Substitutions in a minibinder against a DUF2267 protein

The target was a DUF2267 domain-containing protein from Actinomycetes, and the sequence used may cover just one domain of it. The binding site combined a helical surface bearing several charged side chains with a proline-rich loop.

Target sequence: MQYDEFITSVGARGVPREEADTLTHATLRVLAERLTGGEAHDLRAQLPGELQADLIPPTPEAEPFGPAEFAQRVARQAKTEEADARQGMVAVLATTQDAVEPGEFDDVLAQLGREYAELIGSAR

Starting 70-residue minibinder: MSVEELIKKVLEIIEKLSGEAKIKLLAPYEFYLKAYEELKGDPIAYKYFLKRIEEFLEEVEEELKEQEEQ

In silico complex, binder last:
């Protein structure tokens, strides 16, 4: 999936086009905080070049936070309201699932846990 | 500045840090180095990596400023 297709898909999930680029970058940067470095590496290799640098771990170890904290971190990075950040988070994660091999995203979901899987499944 | 110059400057600043701040920033520094080796062959990924390493430079500069002001 190319970058323009990725952003169009995010927009199709209810994210305003003028925010889609910003929320996509912010969501992937927060995802890099939540995943192990090995999983972040495997995931970023399947993404458009514009997004790969977002999946560089910013801390020594993955932080096991839940979706509410995830959305708060997205809101801070994107400088947007938490409700918009939560909508963007779910749209971007669902689009990421569509963009990569199913086995790769199954590994991501195994690290994120059931609460994330339910959120992403409901957005589809 | 080129990404190579930025990487060198980031390390120079981290080496001036002490204590926990230095330890916490060395790990992400190593992650940036590894990512650079993977991304440098793709002009698009390189462009976005440049932005990311510039942001990291600002972070390490801020830590040094705080250490010096203590």
């Amino acid at each position: 999936m190319q970058y323009d297709e990725f952003i169009t898909s995010v927009g199709a999930r209810g994210v305003p086009r003028e925010e889609a680029d910003t929320l996509t970058h912010a969501t992937l940067r927060v995802l890099a905080e939540r995943l192990t470095g090995g999983e972040a590496h495997d995931l970023r290799a399947q993404l458009p070049g514009e997004l790969q640098a977002d999946l560089i771990p910013p801390t020594p170890e993955a932080e096991p936070f839940g979706p509410a904290e995830f959305a708060q971190r997205v809101a801070r990075q994107a400088k947007t309201e938490e409700a918009d950040a939560r909508q963007g988070m779910v749209a971007v994660l669902a689009t990421t699932q569509d963009a990569v091999e199913p086995g790769e995203f199954d590994d991501v979901l195994a690290q994120l846990g059931r609460e994330y899987a339910e959120l992403i499944g409901s957005a589809r | 500045m080129s990404v190579e110059e930025l990487i060198k400057k980031v390390l120079e600043i981290i080496e001036k840090l002490s204590g926990e701040a230095k330890i916490k920033l060395l790990a992400p520094y190593e992650f940036y180095l590894k990512a650079y080796e993977e991304l440098k062959g793709d002009p698009i990924a390189y462009k976005y990596f440049l932005k990311r390493i510039e942001e990291f430079l600002e972070e390490v500069e801020e830590e040094l400023k705080e250490q010096e002001e203590q």

All structures and effects here were computed: a prediction, rather than a laboratory measurement, settled each outcome.

In the starting model, the binder's second helix lay along the target loop from Ile56 to Pro60 and reached target His41, Arg44 and Gln52. Its third helix met target His25, Arg29, Gly49, Glu50, Ala53 and Ile56. Each mutant was made from, and compared with, the best design so far, called the working design.

Y48F, in the third helix, ranked about the same as the starting design. Both tyrosine and phenylalanine rested against target His25 and Glu50, which suggested that the ring supplied the contact and the hydroxyl added little. The working design kept Tyr48.

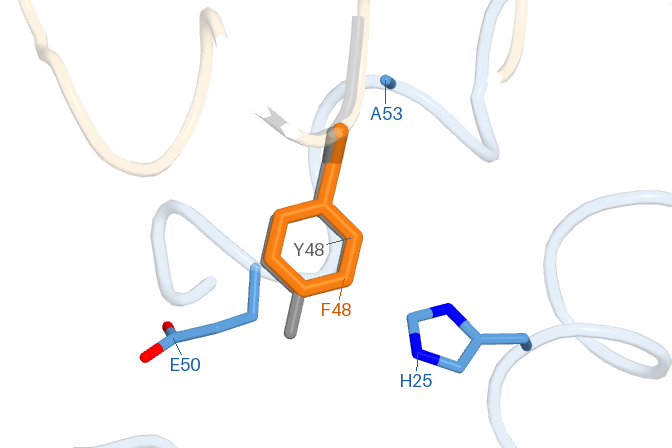
Y48F beside target His25, Glu50 and Ala53, with the old side chain in gray, the new one in orange and target residues in blue. Here and below, any dashes link polar atoms that lie close in one sampled model; some don't hold up in repeat predictions, and the text doesn't count them.

F31Y, in the second helix, gave a better predicted binder. Phenylalanine had lain against target Pro57 and Pro60, whereas tyrosine stayed on Pro57 and formed a hydrogen bond to the Pro60 backbone. Proline-rich loops offer backbone carbonyls but few donors of their own, so an added hydroxyl plausibly suited this one. The mutant became the working design.

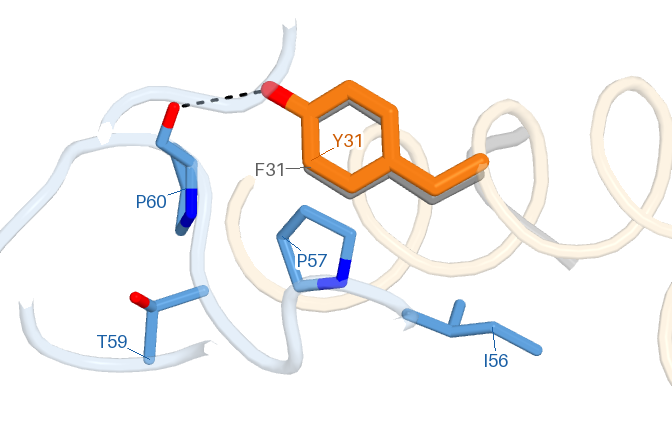
F31Y with target Ile56, Pro57, Thr59 and Pro60.

E38N, farther along the second helix, ranked far worse and was dropped. Glutamate had made a hydrogen bond to target His41 and a salt bridge with target Arg44. Asparagine, shorter and uncharged, probably could not replace that pair of interactions, although the mutant could not be placed reliably enough to show its contacts.

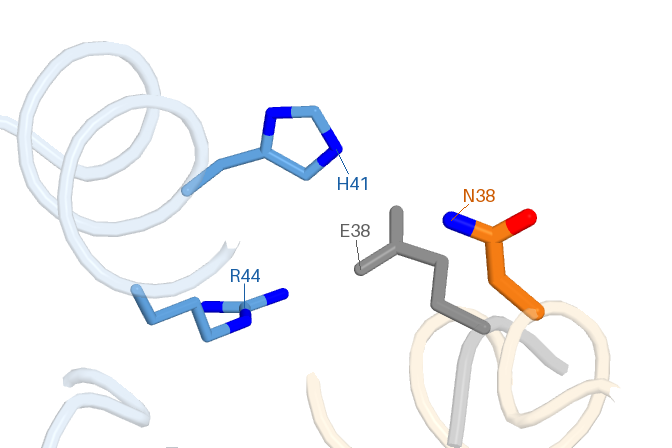
E38N overlaid on the earlier design's pose, near target His41 and Arg44.

With A45L, in the third helix, computed binding fell sharply. The alanine methyl had sat against target Gly49, where the absence of a side chain lets helices approach closely. No dependable binding arrangement emerged with leucine, perhaps because its bulk held the surfaces apart. Alanine stayed.

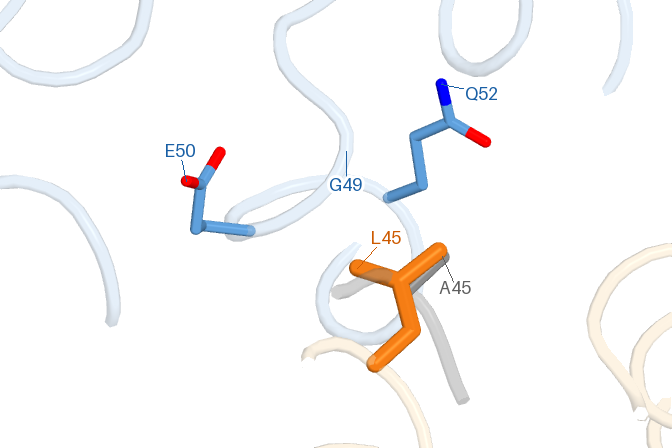
A45L alongside target Gly49, Glu50 and Gln52.

L39Q, in the second helix, made a much poorer predicted binder and was set aside. Leucine had leaned on target Gln52, while the glutamine mutant's position on the target was uncertain. Even a polar neighbor has carbon atoms to pack against, and an amide may have been too costly to shield from water here.

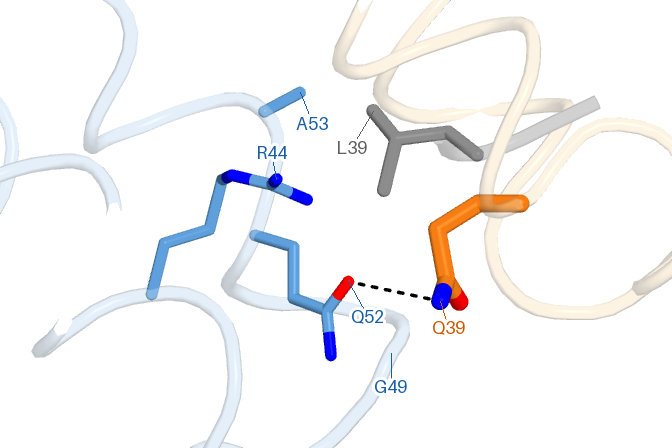
L39Q among target Arg44, Gly49, Gln52 and Ala53.

Y32W, also in the second helix, was expected to hurt considerably. Tryptophan touched target Ile56, as tyrosine had, but nearby contacts changed. Binder Ala27 left target Pro60, and binder Tyr31 exchanged its backbone hydrogen bond for packing against target Thr59 and Pro60. The larger ring may have altered how the helix met the loop. The working design kept Tyr32.

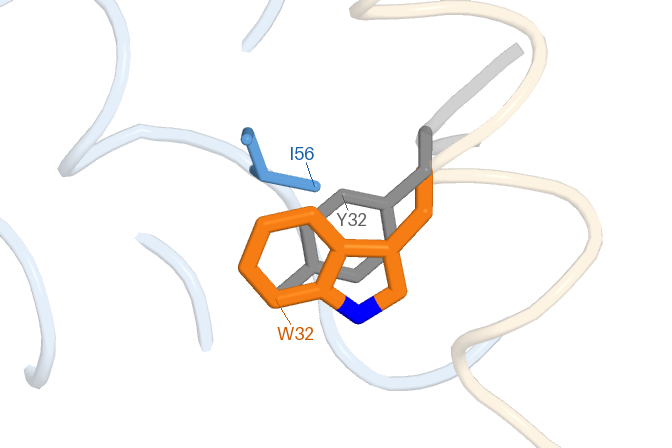
Y32W next to target Ile56.

Y31N left computed binding about level. Asparagine kept the contact with target Pro57 and hydrogen-bonded to that residue's backbone in place of Pro60's, while binder Arg52 gained a bond to the backbone of target Asp54. A small amide apparently served the loop about as well as a large phenol, but with no clear gain, tyrosine remained.

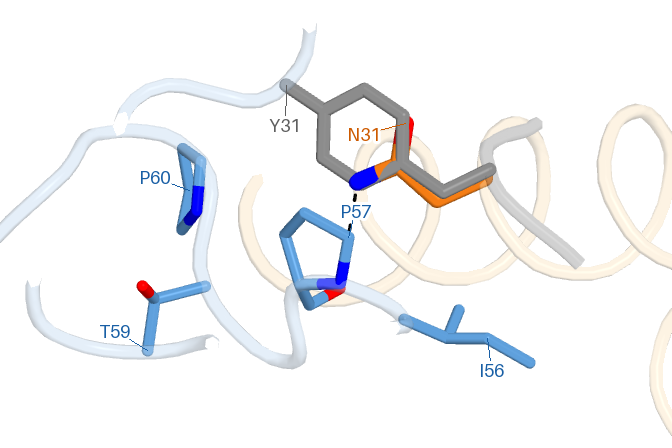
Y31N with target Ile56, Pro57, Thr59 and Pro60.

P28W, in the second helix, ranked worse and was not kept. Like proline, tryptophan lay against target Pro58, and it added a hydrogen bond to the backbone of target Ile56. Binder Arg52 also bonded to the target Asp54 backbone. However, binder Ala27 lost target Pro60, and binder Tyr31 again traded its hydrogen bond for packing against target Thr59 and Pro60. That rearrangement may have outweighed the new bonds.

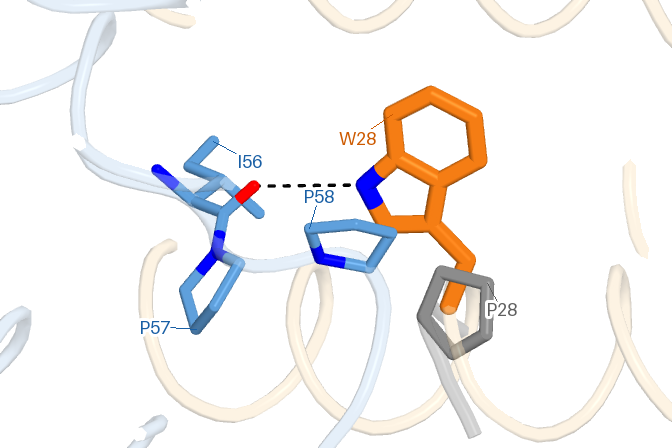
P28W beside target Ile56, Pro57 and Pro58.

With L39M, computed binding went up. Leucine had contacted only target Gln52, and methionine reached target Ala53 as well. Its flexible, unbranched chain probably fitted this surface more closely while remaining nonpolar, unlike the glutamine tried earlier. Met39 entered the working design alongside Tyr31.

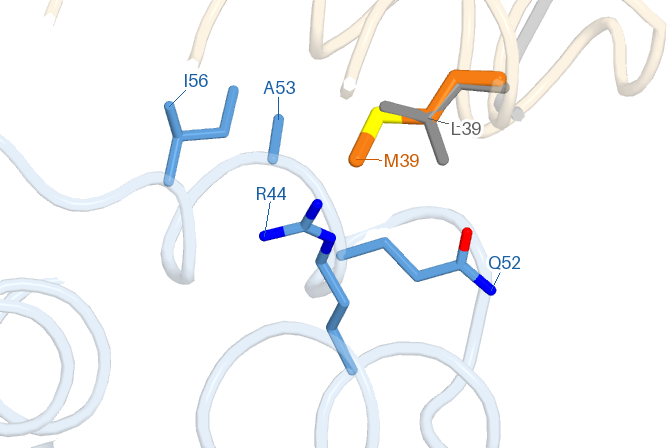
L39M among target Arg44, Gln52, Ala53 and Ile56.

E30N, in the second helix, made no appreciable difference to the ranking. Neither side chain had a consistent contact with the target, so removing the charge presumably changed little at the interface. Glutamate was retained.

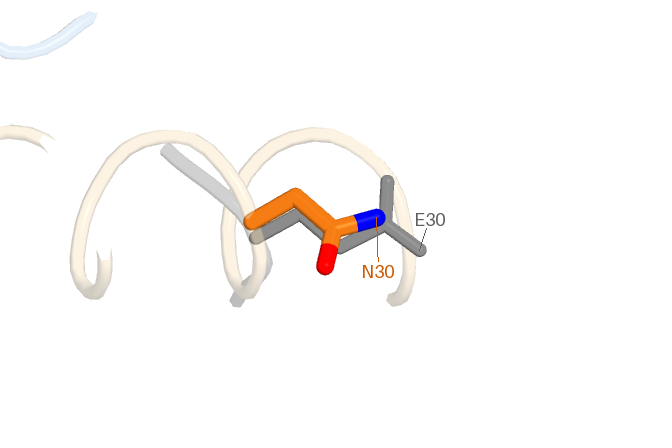
E30N, with no target residue near enough to be drawn.

Y31N and F49Y together produced a better predicted binder, and both were carried forward. Binder Asn31 again touched target Pro57 and moved the backbone hydrogen bond there from Pro60. In the third helix, Tyr49 met target Ile56 just as phenylalanine had, and binder Lys24 gained a contact with target Pro60. Y31N had been neutral in an earlier background, but F49Y was never tried alone, so the gain could have come from the new hydroxyl or from the combination.

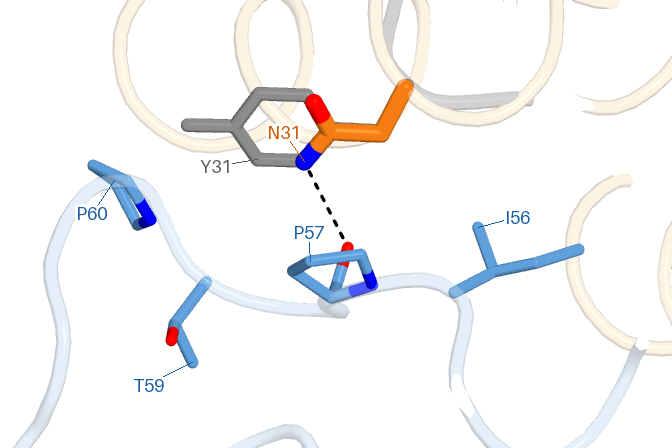
The Y31N substitution of the double mutant, with target Ile56, Pro57, Thr59 and Pro60.

E38K was expected to hurt badly and was discarded. It put a positive charge where glutamate had engaged target His41 and Arg44, and the resulting complex was too uncertain to interpret. Repulsion from Arg44 was plausible, but neutral asparagine had also fared badly, so the simplest shared explanation was the loss of the carboxylate.

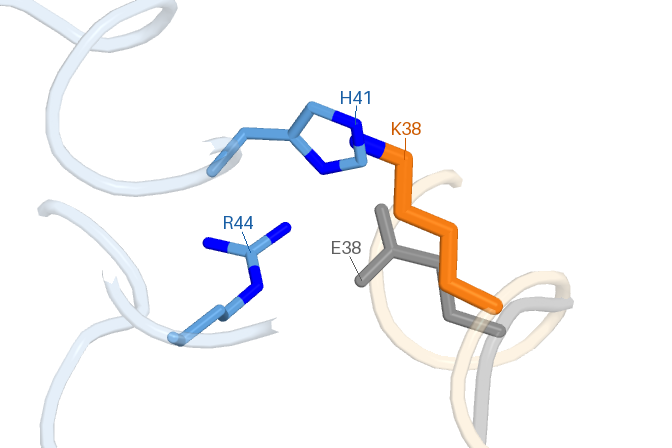
E38K superimposed on the earlier design's pose, near target His41 and Arg44.

P28Q gave a poorer predicted binder, so proline stayed. Glutamine preserved the contact with target Pro58 and added a hydrogen bond to its backbone, leaving no obvious reason in the contacts for the decline. As with tryptophan here, an extra hydrogen bond did not guarantee a better rank.

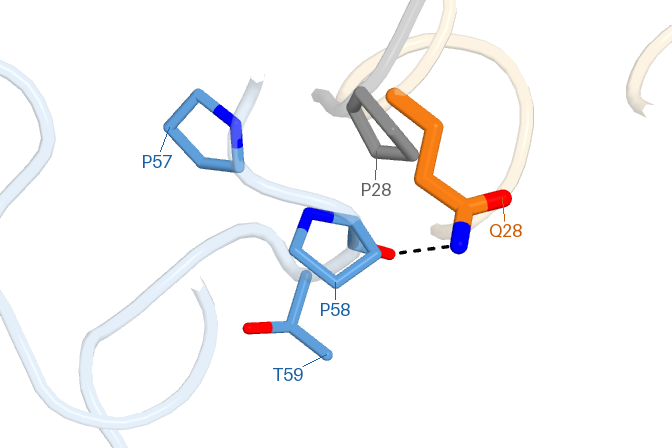
P28Q beside target Pro57, Pro58 and Thr59.

R52E, in the third helix, ranked far worse and was rejected. Binder Arg52 had sat near target Arg29, a pairing of like charges that might make glutamate look attractive. Yet it had also packed against target Arg29 and Ala53 and hydrogen-bonded to the Ala53 backbone. The mutant had no reliable placement. Glutamate probably lacked the necessary reach and donor groups, and binder Glu55 already provided a salt bridge to target Arg29.

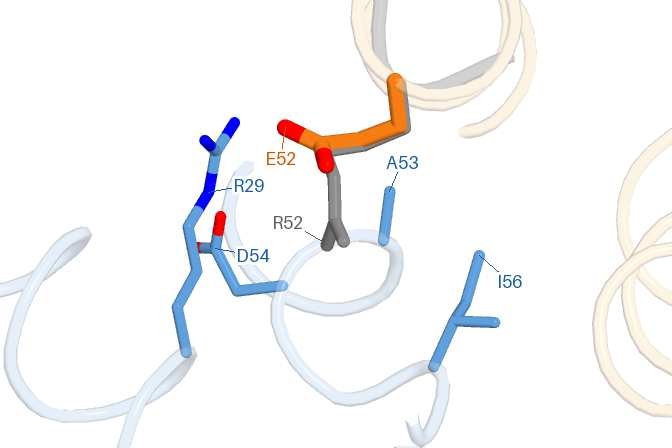
R52E laid onto the earlier design's pose, with target Arg29, Ala53, Asp54 and Ile56.

Combining N31I with Y48R sent computed binding steeply down, and neither was kept. Isoleucine had no side-chain donor to replace asparagine's bond to the target Pro57 backbone, and arginine removed the ring that had rested on target His25 and Glu50. With no trustworthy model of the complex and neither substitution tried alone, their effects could not be separated.

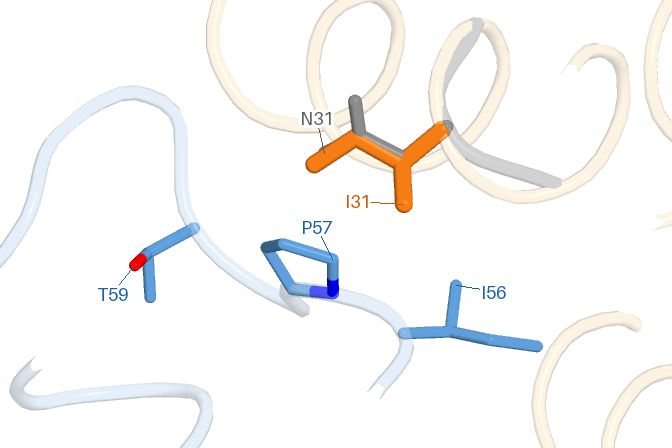
The N31I substitution of the double mutant, overlaid on the earlier design's pose near target Ile56, Pro57 and Thr59.

A45S paired with Y48F made a much poorer predicted binder, leaving the working design unchanged. Where alanine had nestled against target Gly49, serine only grazed Gly49 and Gln52. Binder Phe48 held on to target Glu50 but lost His25, and binder Lys24 lost target Pro60. The earlier neutrality of Y48F cast suspicion on the polar serine, although the background had since changed and the two substitutions may have acted together.

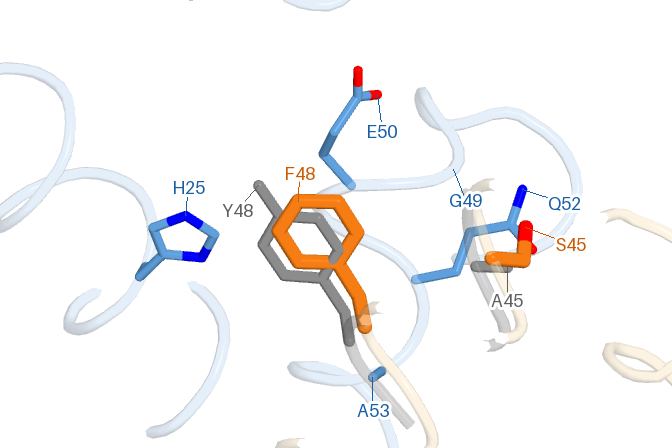
A45S and Y48F with target His25, Gly49, Glu50, Gln52 and Ala53.

Y32A ranked far worse, and tyrosine was retained. Its ring had covered part of target Ile56, which a methyl group was unlikely to reach, and the mutant found no convincing position on the target. Together with Y32W, this suggested a space suited to tyrosine's size.

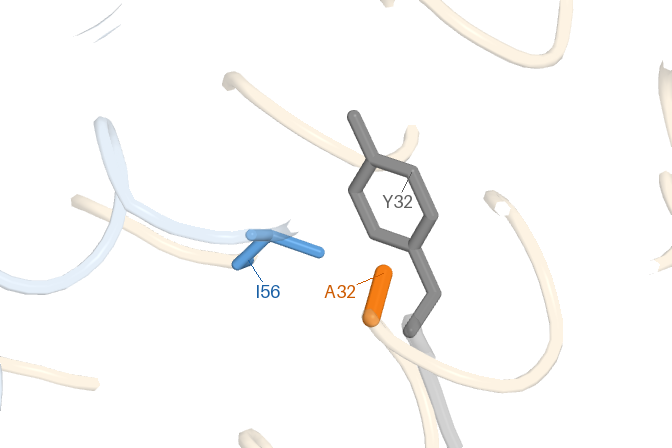
Y32A placed on the earlier design's pose, next to target Ile56.

P28V was expected to help and was adopted. Valine kept proline's contact with target Pro58 and added one with Thr59. A compact, branched, nonpolar side chain seemed to fit this part of the loop better than bulky tryptophan or polar glutamine had.

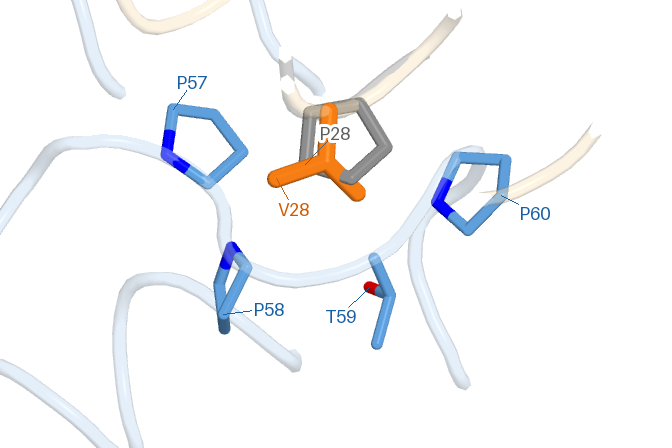
P28V beside target Pro57, Pro58, Thr59 and Pro60.

That mutant was the best design overall. It carried P28V, F31N, L39M and F49Y relative to the start, ranked far better than the starting design, and had a confidently predicted interface.

Final sequence: MSVEELIKKVLEIIEKLSGEAKIKLLAVYENYLKAYEEMKGDPIAYKYYLKRIEEFLEEVEEELKEQEEQ

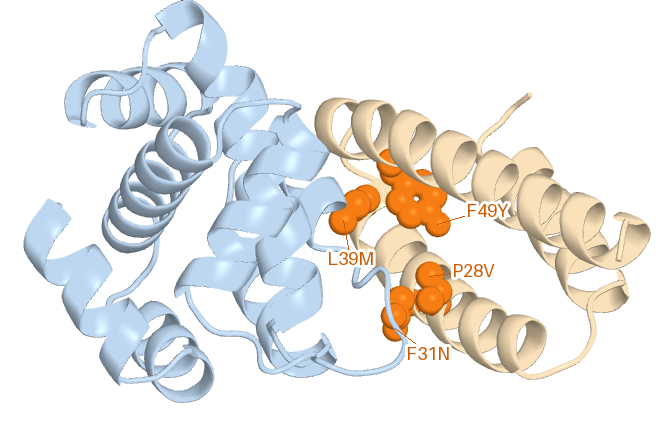
The final complex, with the target in pale blue, the binder in pale orange and side chains that differ from the start as orange spheres.

Along the target loop, the predictions favored a compact nonpolar valine at binder position 28 and a side chain at 31 able to hydrogen-bond to the backbone, either asparagine or tyrosine. Binder Lys24 and Ala27 covered target Pro60, while binder Tyr32, Ala35, Met39 and Tyr49 gathered around target Ile56.

On the target helices, they favored binder Glu38 facing His41 and Arg44, a flexible nonpolar methionine at 39 over Gln52 and Ala53, a small alanine at 45 against Gly49, and an aromatic ring at 48 by His25 and Glu50. Binder Arg52 was worth keeping despite the like charge beside it. Binder Ile44 and Glu55 also made contacts but were never varied.

The predictions argued against removing the acid at binder position 38, reversing the charge at 52, placing glutamine at 39, enlarging the residue at 45, making 32 larger or much smaller, or putting a bulky or long polar side chain at 28, even when it brought a new hydrogen bond.